The binder covers a largely hydrophobic patch on the bacterial UPF0102 protein GW756_04185, where strands lie beside the end of a helix and its adjoining loop. Every structure and binding effect described here is computed, not measured.

Target: MSKSKLLGAEGEDYAAYYLKLKGKEIIARNVHASGGELDIIAYDKSSDVFLLIEVKTRSDESFAQGVEAVGRSKQKKMEKAAAHFFLHILRWPQMPVYEIHALVLTAGIGNGEFNVQYYDDLS

Starting binder, a minibinder of 86 residues: MDPEKLLEKMIENPEDYVLDFSKDEPSLEQALLLAMRATQYAGIKDVEDIKEDVKLQFPNVSEENMELVEILFKKYIEYLKEKEKQ

A model of the two together, with the target as the first chain:
């Protein structure tokens, strides 16, 4: 397994951990559909909103200084995977209210922790 | 691993189990979890309906794991009925 793949896997696990600490429920991970992909689906009980979350792992903060981490093309892929999950897998009659968020994780000083930059409601 | 012990752990620690579609062939755990979520979210309690749903969502599930899901799902439904009495 390549170094970048190992770092990405640790990042996705840390993202799930971070979301749980923030009181979110993790619903599903690694959802794929034809032309669609989605790292994490979470649920925010306080707002009754589902969160479609992209996880980016990087070595420093210079790469993703803003909302550029999740462009419109990526958002469409995330929405396609979400539609597959809610409408086909869970058999819901319609899509729930959802938001698209991003977690940008920067590797720390080697103790398994990441610095987190959280971007909400990118749609 | 002991399939009945797996079900017990999943019931006791539901927050530790998340659907994860990264693999084409699901583990027993993932197939059983899908069945339990179908009950939770869609109200499906009939074993044949559950088997159909698991095959639809996980077409590569093994026959062995499908048989185990059937056995464990029946125990799960019994657990839910007993919990309702309390």
């Amino acid at each position: 397994m390549s170094k970048s793949k190992l770092l990405g896997a640790e990042g996705e696990d840390y993202a799930a951990y971070y979301l749980k600490l923030k009181g979110k429920e993790i619903i599903a991970r690694n959802v794929h559909a034809s032309g669609g992909e989605l790292d994490i689906i979470a649920y925010d009980k306080s707002s009754d909103v589902f969160l479609l979350i992209e996880v980016k792992t990087r070595s420093d903060e210079s790469f993703a200084q803003g909302v550029e981490a999740v462009g419109r093309s990526k958002q469409k892929k995330m929405e396609k995977a979400a539609a597959h999950f809610f409408l086909h897998i869970l058999r819901w009659p319609q899509m729930p209210v959802y938001e698209i968020h991003a977690l940008v994780l920067t590797a720390g000083i080697g103790n398994g922790e990441f610095n987190v930059q959280y971007y909400d409601d990118l749609s | 691993m002991d399939p009945e012990k797996l079900l017990e752990k999943m019931i006791e620690n539901p927050e530790d189990y998340v659907l994860d579609f990264s693999k084409d062939e699901p583990s027993l755990e993932q197939a059983l979890l899908l069945a339990m979520r179908a009950t939770q979210y869609a109200g499906i309690k009939d074993v044949e309906d559950i088997k159909e749903d698991v095959k639809l969502q996980f077409p590569n599930v093994s026959e062995e794991n499908m048989e185990l899901v059937e056995i464990l799902f029946k125990k799960y439904i019994e657990y839910l009925k007993e919990k309702e009495k309390q």

Each step makes substitutions in the reference, the best binder so far, and is compared with it.

Q: Binder Lys9 and Lys85, in the first and fourth helices, make no lasting target contact. Does changing lysine 9 to aspartate and lysine 85 to asparagine help or harm?

A: Neither, really, by prediction. The new side chains also stay clear of the target, and the reference stands.

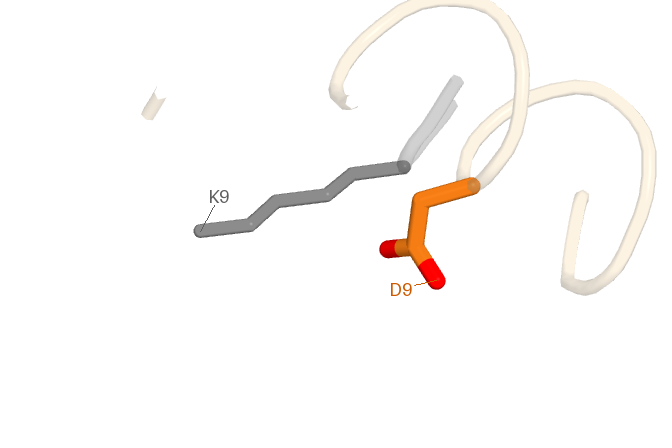
Lysine 9 to aspartate, with no target residue near enough to draw; close-ups show old side chains gray, new ones orange and target residues blue. Here and below, any dashes link polar atoms that lie close in one sampled model; the text goes by what most predictions agree on, which may be fewer bonds.

Q: Ala42, in the binder's second helix, grazes target Leu90. Is binding worse after alanine 42 to serine?

A: No, predicted binding is about the same. Serine also just grazes Leu90, its hydroxyl finding no target partner, and is not kept.

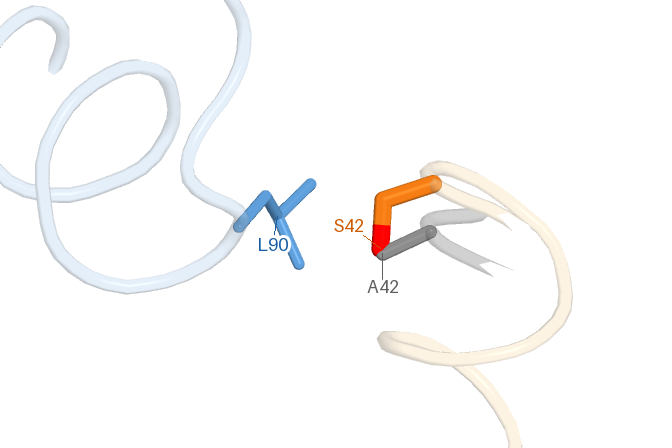
Alanine 42 to serine, beside target Leu90.

Q: In the binder's loop, Val18 rests on target Ile26, Ala28 and Arg29. Binder Phe21 pairs backbones with that arginine and lies against target Val31, Phe85 and Ile89. Is valine 18 to alanine with phenylalanine 21 to leucine favourable?

A: No, it is predicted to be strongly unfavourable, and no reliable complex emerges. Shrinking both side chains probably strips away hydrophobic packing, though their shares cannot be separated.

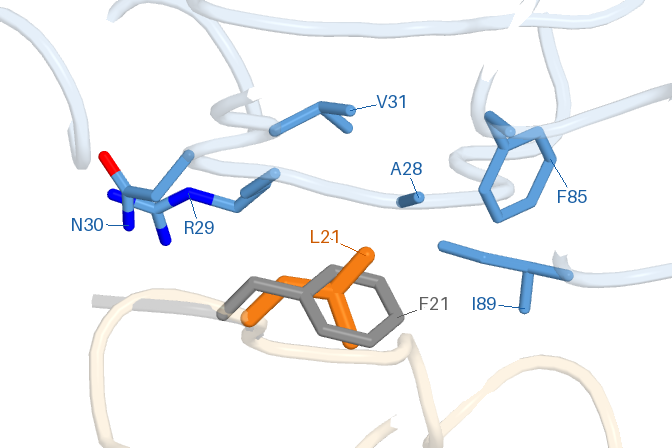
Phenylalanine 21 to leucine, near target Arg29, Val31, Phe85 and Ile89.

Q: Asp53, in the binder's third helix, forms a salt bridge with target Arg91. Does aspartate 53 to tyrosine help or harm?

A: It helps predicted binding and becomes the reference. Tyrosine lies against Arg91 and hydrogen-bonds to the backbone of target Ile89, which apparently outweighs the lost charge pair.

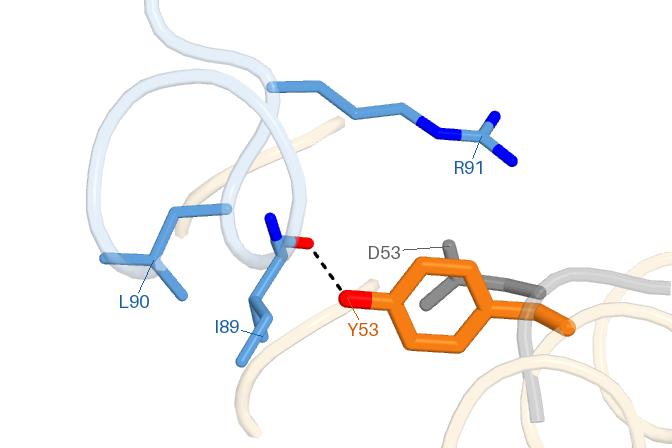
Aspartate 53 to tyrosine, with target Ile89, Leu90 and Arg91.

Q: In the binder's second helix, Tyr41 leans on target Leu90 and Trp92, while Ala42 skims target Leu90 and Arg91. Is binding worse after tyrosine 41 to leucine and alanine 42 to serine?

A: Yes, it is modelled as worse. Leucine keeps the Leu90 contact and its backbone hydrogen-bonds to Trp92, while serine bonds to Leu90's backbone. Losing the ring's packing on Trp92 may cost more than these bonds return here.

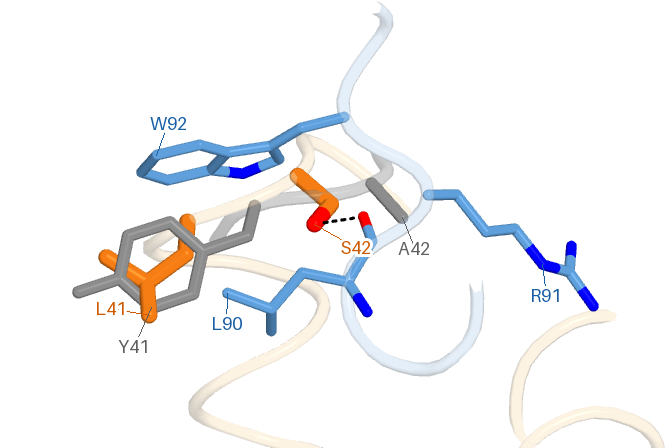
Tyrosine 41 to leucine and alanine 42 to serine, with target Leu90, Arg91 and Trp92.

Q: Binder Leu19, in the loop, sits on target Ala28 and pairs backbones with target Arg29. Is leucine 19 to glutamate favourable?

A: No, the prediction is strongly unfavourable, with no trustworthy docked arrangement. A carboxylate is probably costly to bury against this nonpolar surface.

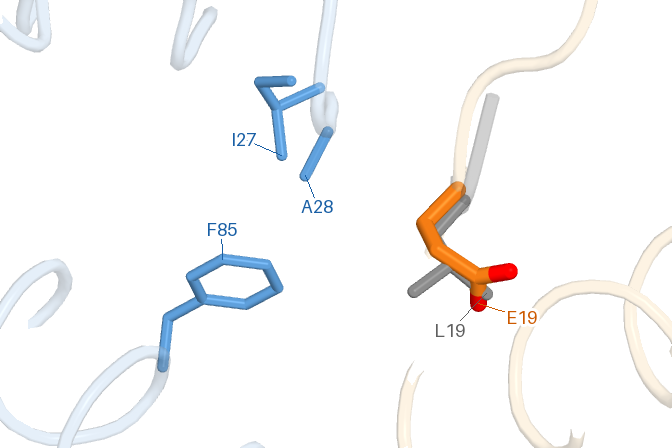
Leucine 19 to glutamate, near target Ile27, Ala28 and Phe85.

Q: Binder Ala42 still skims target Leu90 and Arg91, and Leu56, in the binder's third helix, has no stable contact. Does alanine 42 to serine with leucine 56 to glutamate help or harm?

A: The pair helps predicted binding, and both enter the reference. Serine hydrogen-bonds to Leu90's backbone, and glutamate forms a salt bridge with Arg91. Serine alone was neutral in an earlier background, so the two may work together.

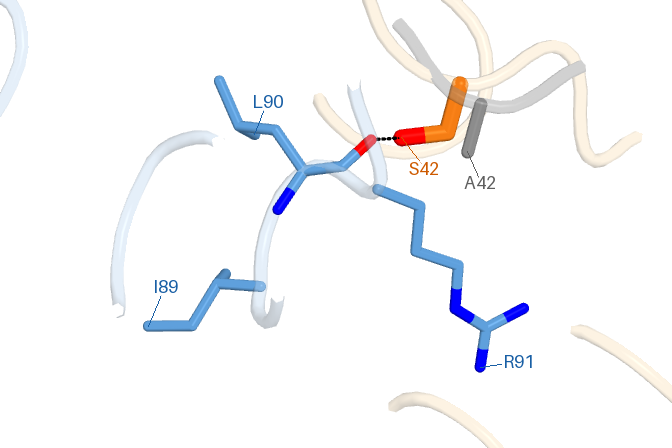
Alanine 42 to serine, with target Ile89, Leu90 and Arg91.

Q: Binder Ser42 now bonds to the backbone of target Leu90. Is binding worse after serine 42 to tryptophan?

A: Yes, the computed binding is worse. Tryptophan keeps a bond there and presses on target Leu90 and Arg91, but binder Tyr41 loses its backbone bond to target Trp92. The bulky ring may nudge its neighbour out of place.

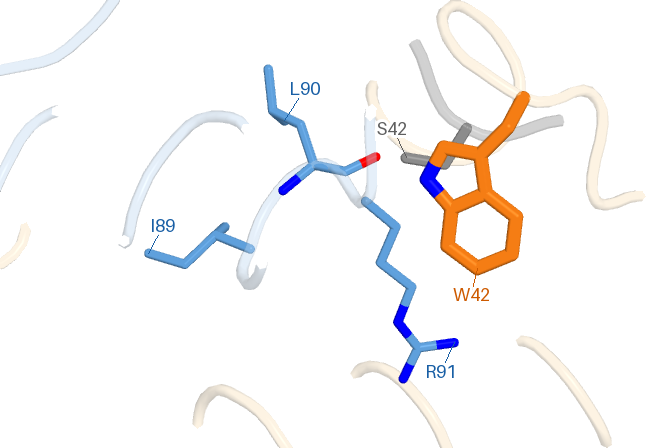
Serine 42 to tryptophan, with target Ile89, Leu90 and Arg91.

Q: Binder Tyr41 touches target Leu90 and Trp92, bonding to the latter through its backbone, and binder Glu56 pairs with target Arg91. Is tyrosine 41 to histidine with glutamate 56 to arginine favourable?

A: No, it is expected to be highly unfavourable. Histidine keeps the packing but loses the bond, and the new arginine brings positive charge close to Arg91. Repulsion is a likely contributor, although neither substitution is tested alone.

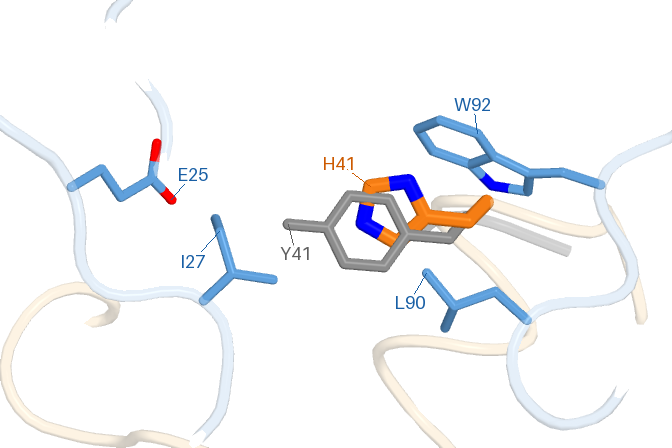
Tyrosine 41 to histidine, near target Leu90 and Trp92.

Q: Binder Leu19 rests on target Ala28, and Ile44, in a binder loop, brushes target Arg91. Does leucine 19 to isoleucine with isoleucine 44 to phenylalanine help or harm?

A: It harms predicted binding. Isoleucine keeps the backbone pairing with target Arg29 but loses Ala28, perhaps because it branches nearer the backbone. Phenylalanine still only brushes Arg91.

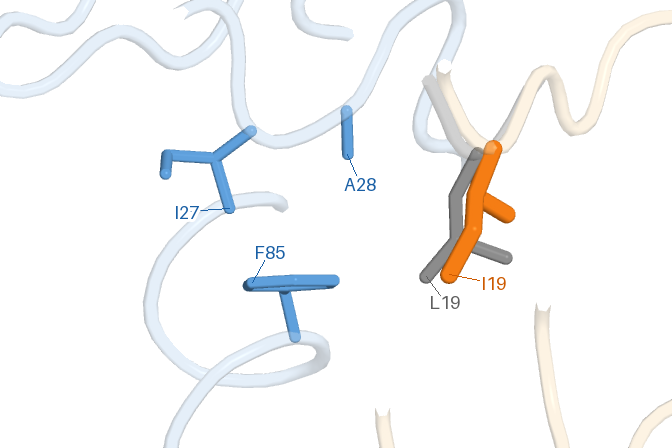
Leucine 19 to isoleucine, near target Ile27, Ala28 and Phe85.

Q: Binder Val18 and Leu19 lie along the target strand from Ile26 to Arg29. Is binding worse after valine 18 to isoleucine and leucine 19 to tryptophan?

A: Yes, far worse in the prediction. Isoleucine keeps valine's partners, and tryptophan additionally reaches target Phe85, Ile89 and Leu90. The contacts do not explain the decline, though crowding is possible.

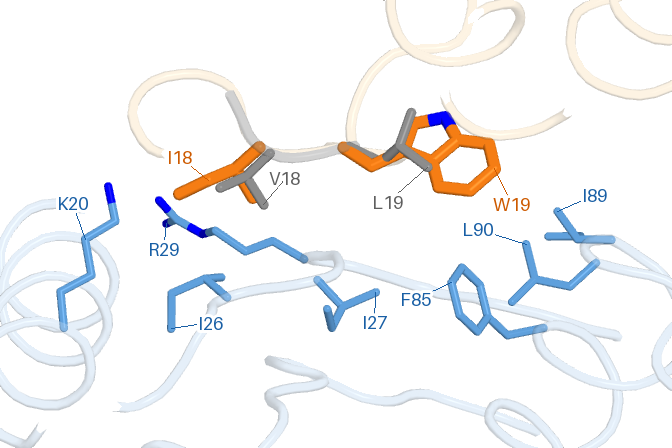
Leucine 19 to tryptophan and valine 18 to isoleucine, near target Ile26, Arg29, Phe85, Ile89 and Leu90.

Q: In the binder's second helix, Ala38 makes no steady contact, while Tyr41 lies on target Leu90 and Trp92. Is alanine 38 to isoleucine with tyrosine 41 to leucine favourable?

A: Yes, it is predicted to be favourable, and both are kept. Isoleucine lightly touches target Ile89 and Leu90, and leucine retains the Leu90 packing and backbone bond to Trp92. Binder Ser42, Glu56 and Gln57 gain hydrogen bonds to target Trp92, His88 and His84 respectively, while binder Tyr53 loses its bond to Ile89. Leucine 41 was part of a poorer pair earlier, so its surroundings seem to matter.

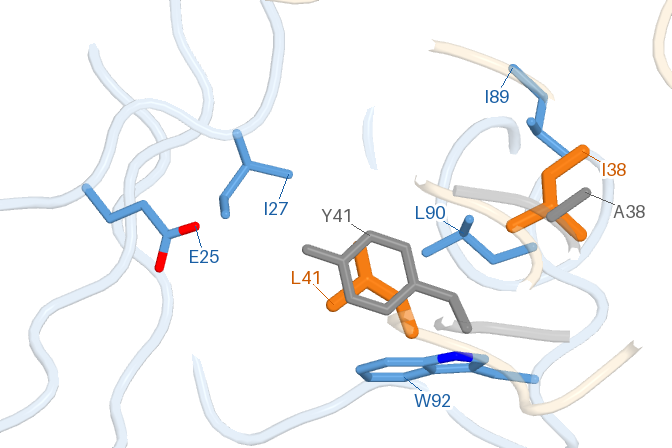
Alanine 38 to isoleucine and tyrosine 41 to leucine, near target Ile89, Leu90 and Trp92.

Q: Gln57, in the binder's third helix, bonds to target His84 and rests on target Ile89. Does glutamine 57 to glycine help or harm?

A: It helps modelled binding and joins the reference. Glycine scarcely touches Ile89, and binder Glu56 loses its links to target His88 and Arg91. However, binder Leu19 now meets target Phe85, binder Leu34 meets Ile89, and binder Phe21 gains a backbone bond to target His32. Removing the side chain may let the surfaces settle closer.

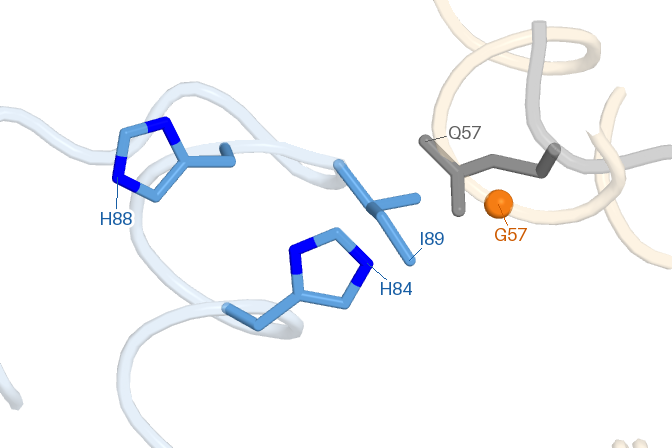
Glutamine 57 to glycine, with target His84, His88 and Ile89.

Q: Binder Leu19 covers target Ala28 and Phe85, and binder Glu56 lies against target His84, His88 and Ile89. Is binding worse after leucine 19 to arginine and glutamate 56 to aspartate?

A: Yes, it is predicted to be much worse, and the binder shifts position. Aspartate forms a salt bridge with target Arg91, but arginine only grazes target Arg29, losing the backbone pairing. As with glutamate earlier, charge seems ill suited to position 19.

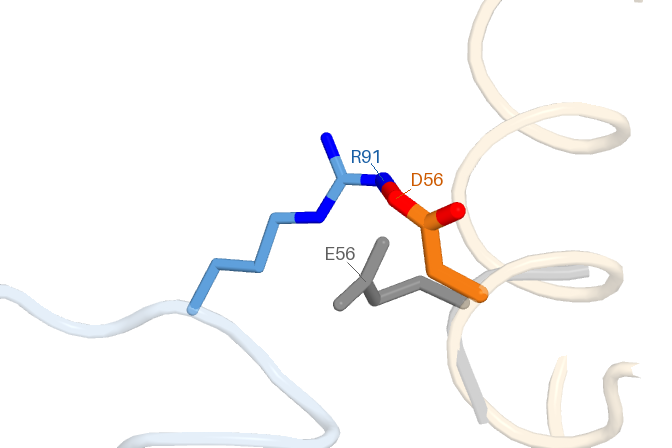
Glutamate 56 to aspartate beside target Arg91, with the old binder overlaid on the new pose.

Q: Binder Ser42 hydrogen-bonds to target Trp92 and the backbone of target Leu90. Is serine 42 to aspartate favourable?

A: No, it is computed to be very unfavourable. Aspartate loses both bonds and merely skims target Arg91, while binder Leu41 leaves Leu90. Unlike serine, a carboxylate cannot donate a hydrogen bond to a backbone carbonyl, which may explain the loss.

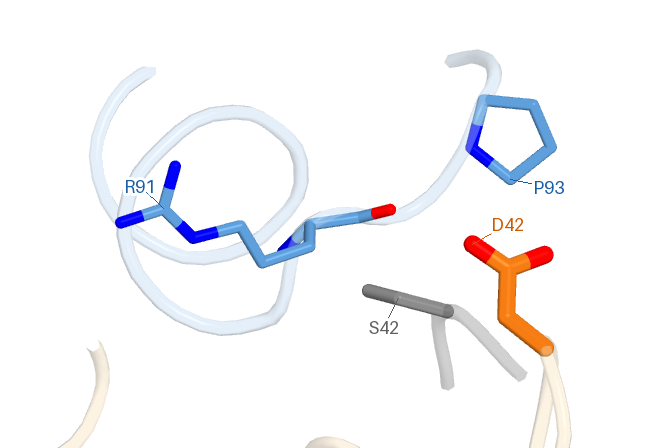
Serine 42 to aspartate near target Arg91 and Pro93, with the old binder overlaid on the new pose.

Q: Binder Leu19 sits on target Ala28 and Phe85, and binder Leu41 on target Leu90. Does leucine 19 to tyrosine with leucine 41 to glutamate help or harm?

A: It greatly harms predicted binding. Tyrosine adds contact with Leu90 and backbone pairing with target Ile27. Glutamate touches target Trp92 but leaves Leu90, and binder Ser42 loses its bond there. A large ring at 19, a charge at 41 or both could be responsible.

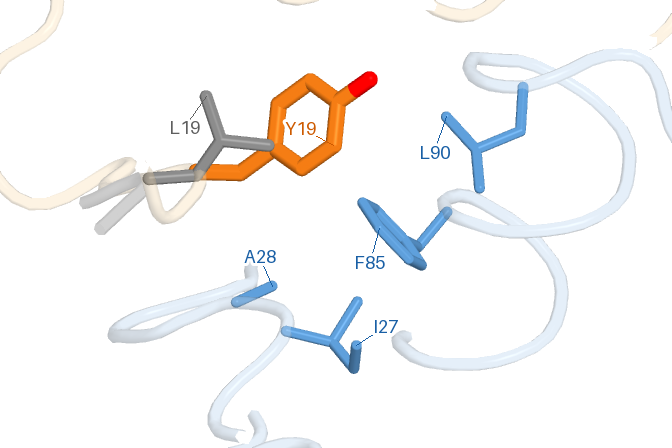
Leucine 19 to tyrosine, with target Ile27, Ala28, Phe85 and Leu90.

Q: Binder Ile44 now lies against target Arg91. Is binding worse after isoleucine 44 to glycine?

A: Yes, predicted binding is worse. Glycine makes no lasting contact, and binder Ile38 slips off target Ile89. Isoleucine probably supports the arginine's nonpolar stem and steadies the binder's loop.

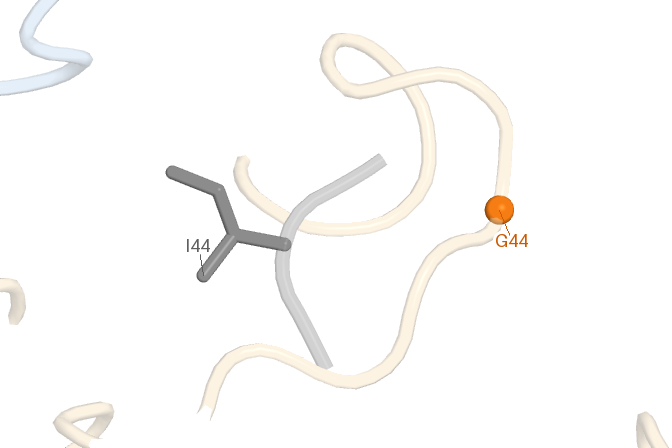
Isoleucine 44 to glycine, with the old binder overlaid on the new pose and no target residue near enough to draw.

Q: Binder Leu19 still covers target Ala28 and Phe85. Is leucine 19 to alanine favourable?

A: No, it is modelled as unfavourable. The backbone pairing with target Arg29 survives, but the packing disappears, suggesting that leucine's side chain matters in its own right.

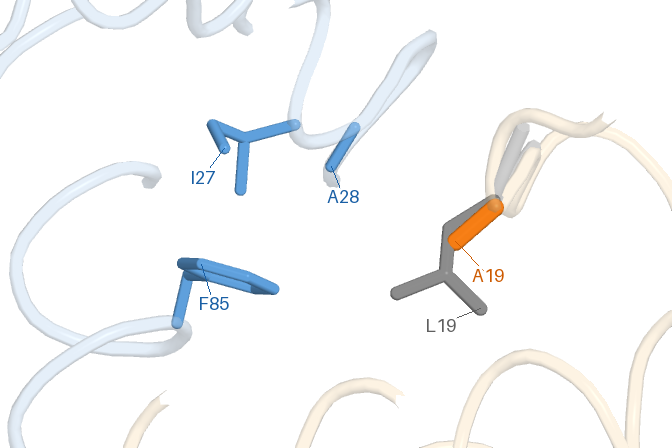
Leucine 19 to alanine, near target Ile27, Ala28 and Phe85.

Q: Binder Ser22, in the loop, touches target Asn30, and binder Glu56 rests on target His84, His88 and Ile89. Does serine 22 to glutamate with glutamate 56 to alanine help or harm?

A: Neither, really, in the prediction, so the reference stands. Glutamate still touches Asn30, and alanine brushes the old partners. Position 56 may no longer need its charge, unless the substitutions offset each other.

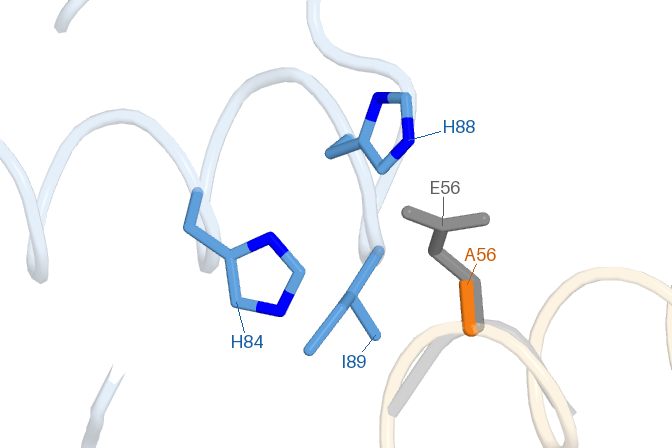
Glutamate 56 to alanine, with target His84, His88 and Ile89.

The best design is the reference that introduces Gly57, also carrying Ile38, Leu41, Ser42, Tyr53 and Glu56. It is predicted to bind far better than the start, with a confidently modelled interface.

Final binder: MDPEKLLEKMIENPEDYVLDFSKDEPSLEQALLLAMRITQLSGIKDVEDIKEYVKEGFPNVSEENMELVEILFKKYIEYLKEKEKQ

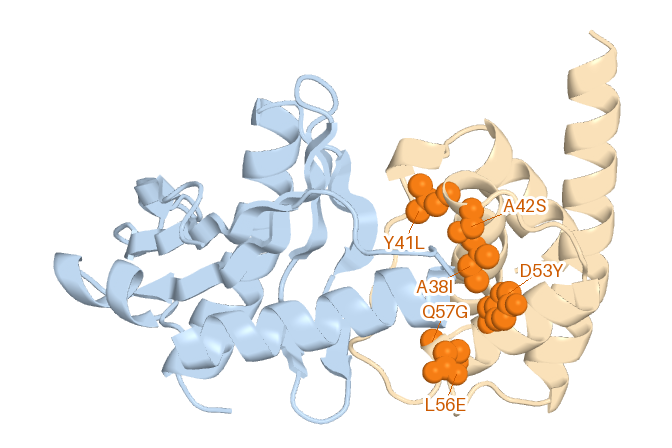
The final complex, with the target pale blue, the binder pale orange and side chains that differ from the start as orange spheres.

What does this target want? The predictions favour a binder loop that pairs backbones with target Arg29 and presents Val18, Leu19 and Phe21 to the nonpolar surface around target Ile26, Ala28, Val31 and Phe85. Leucine looks best at 19, since every design replacing it fares worse, although only glutamate and alanine are tested alone.

Around target Ile89 to Trp92, the predictions favour aliphatic side chains at binder positions 34, 38, 41 and 44, a small neutral hydrogen-bonding serine at 42, tyrosine at 53 against target Arg91, and glycine rather than glutamine at 57. They weigh against charge at 19, aspartate or tryptophan at 42, glycine at 44 and, less certainly, arginine at 56 or shrinking 18 and 21 together. Extra contacts and salt bridges do not reliably improve predicted binding, and close fit appears to matter more.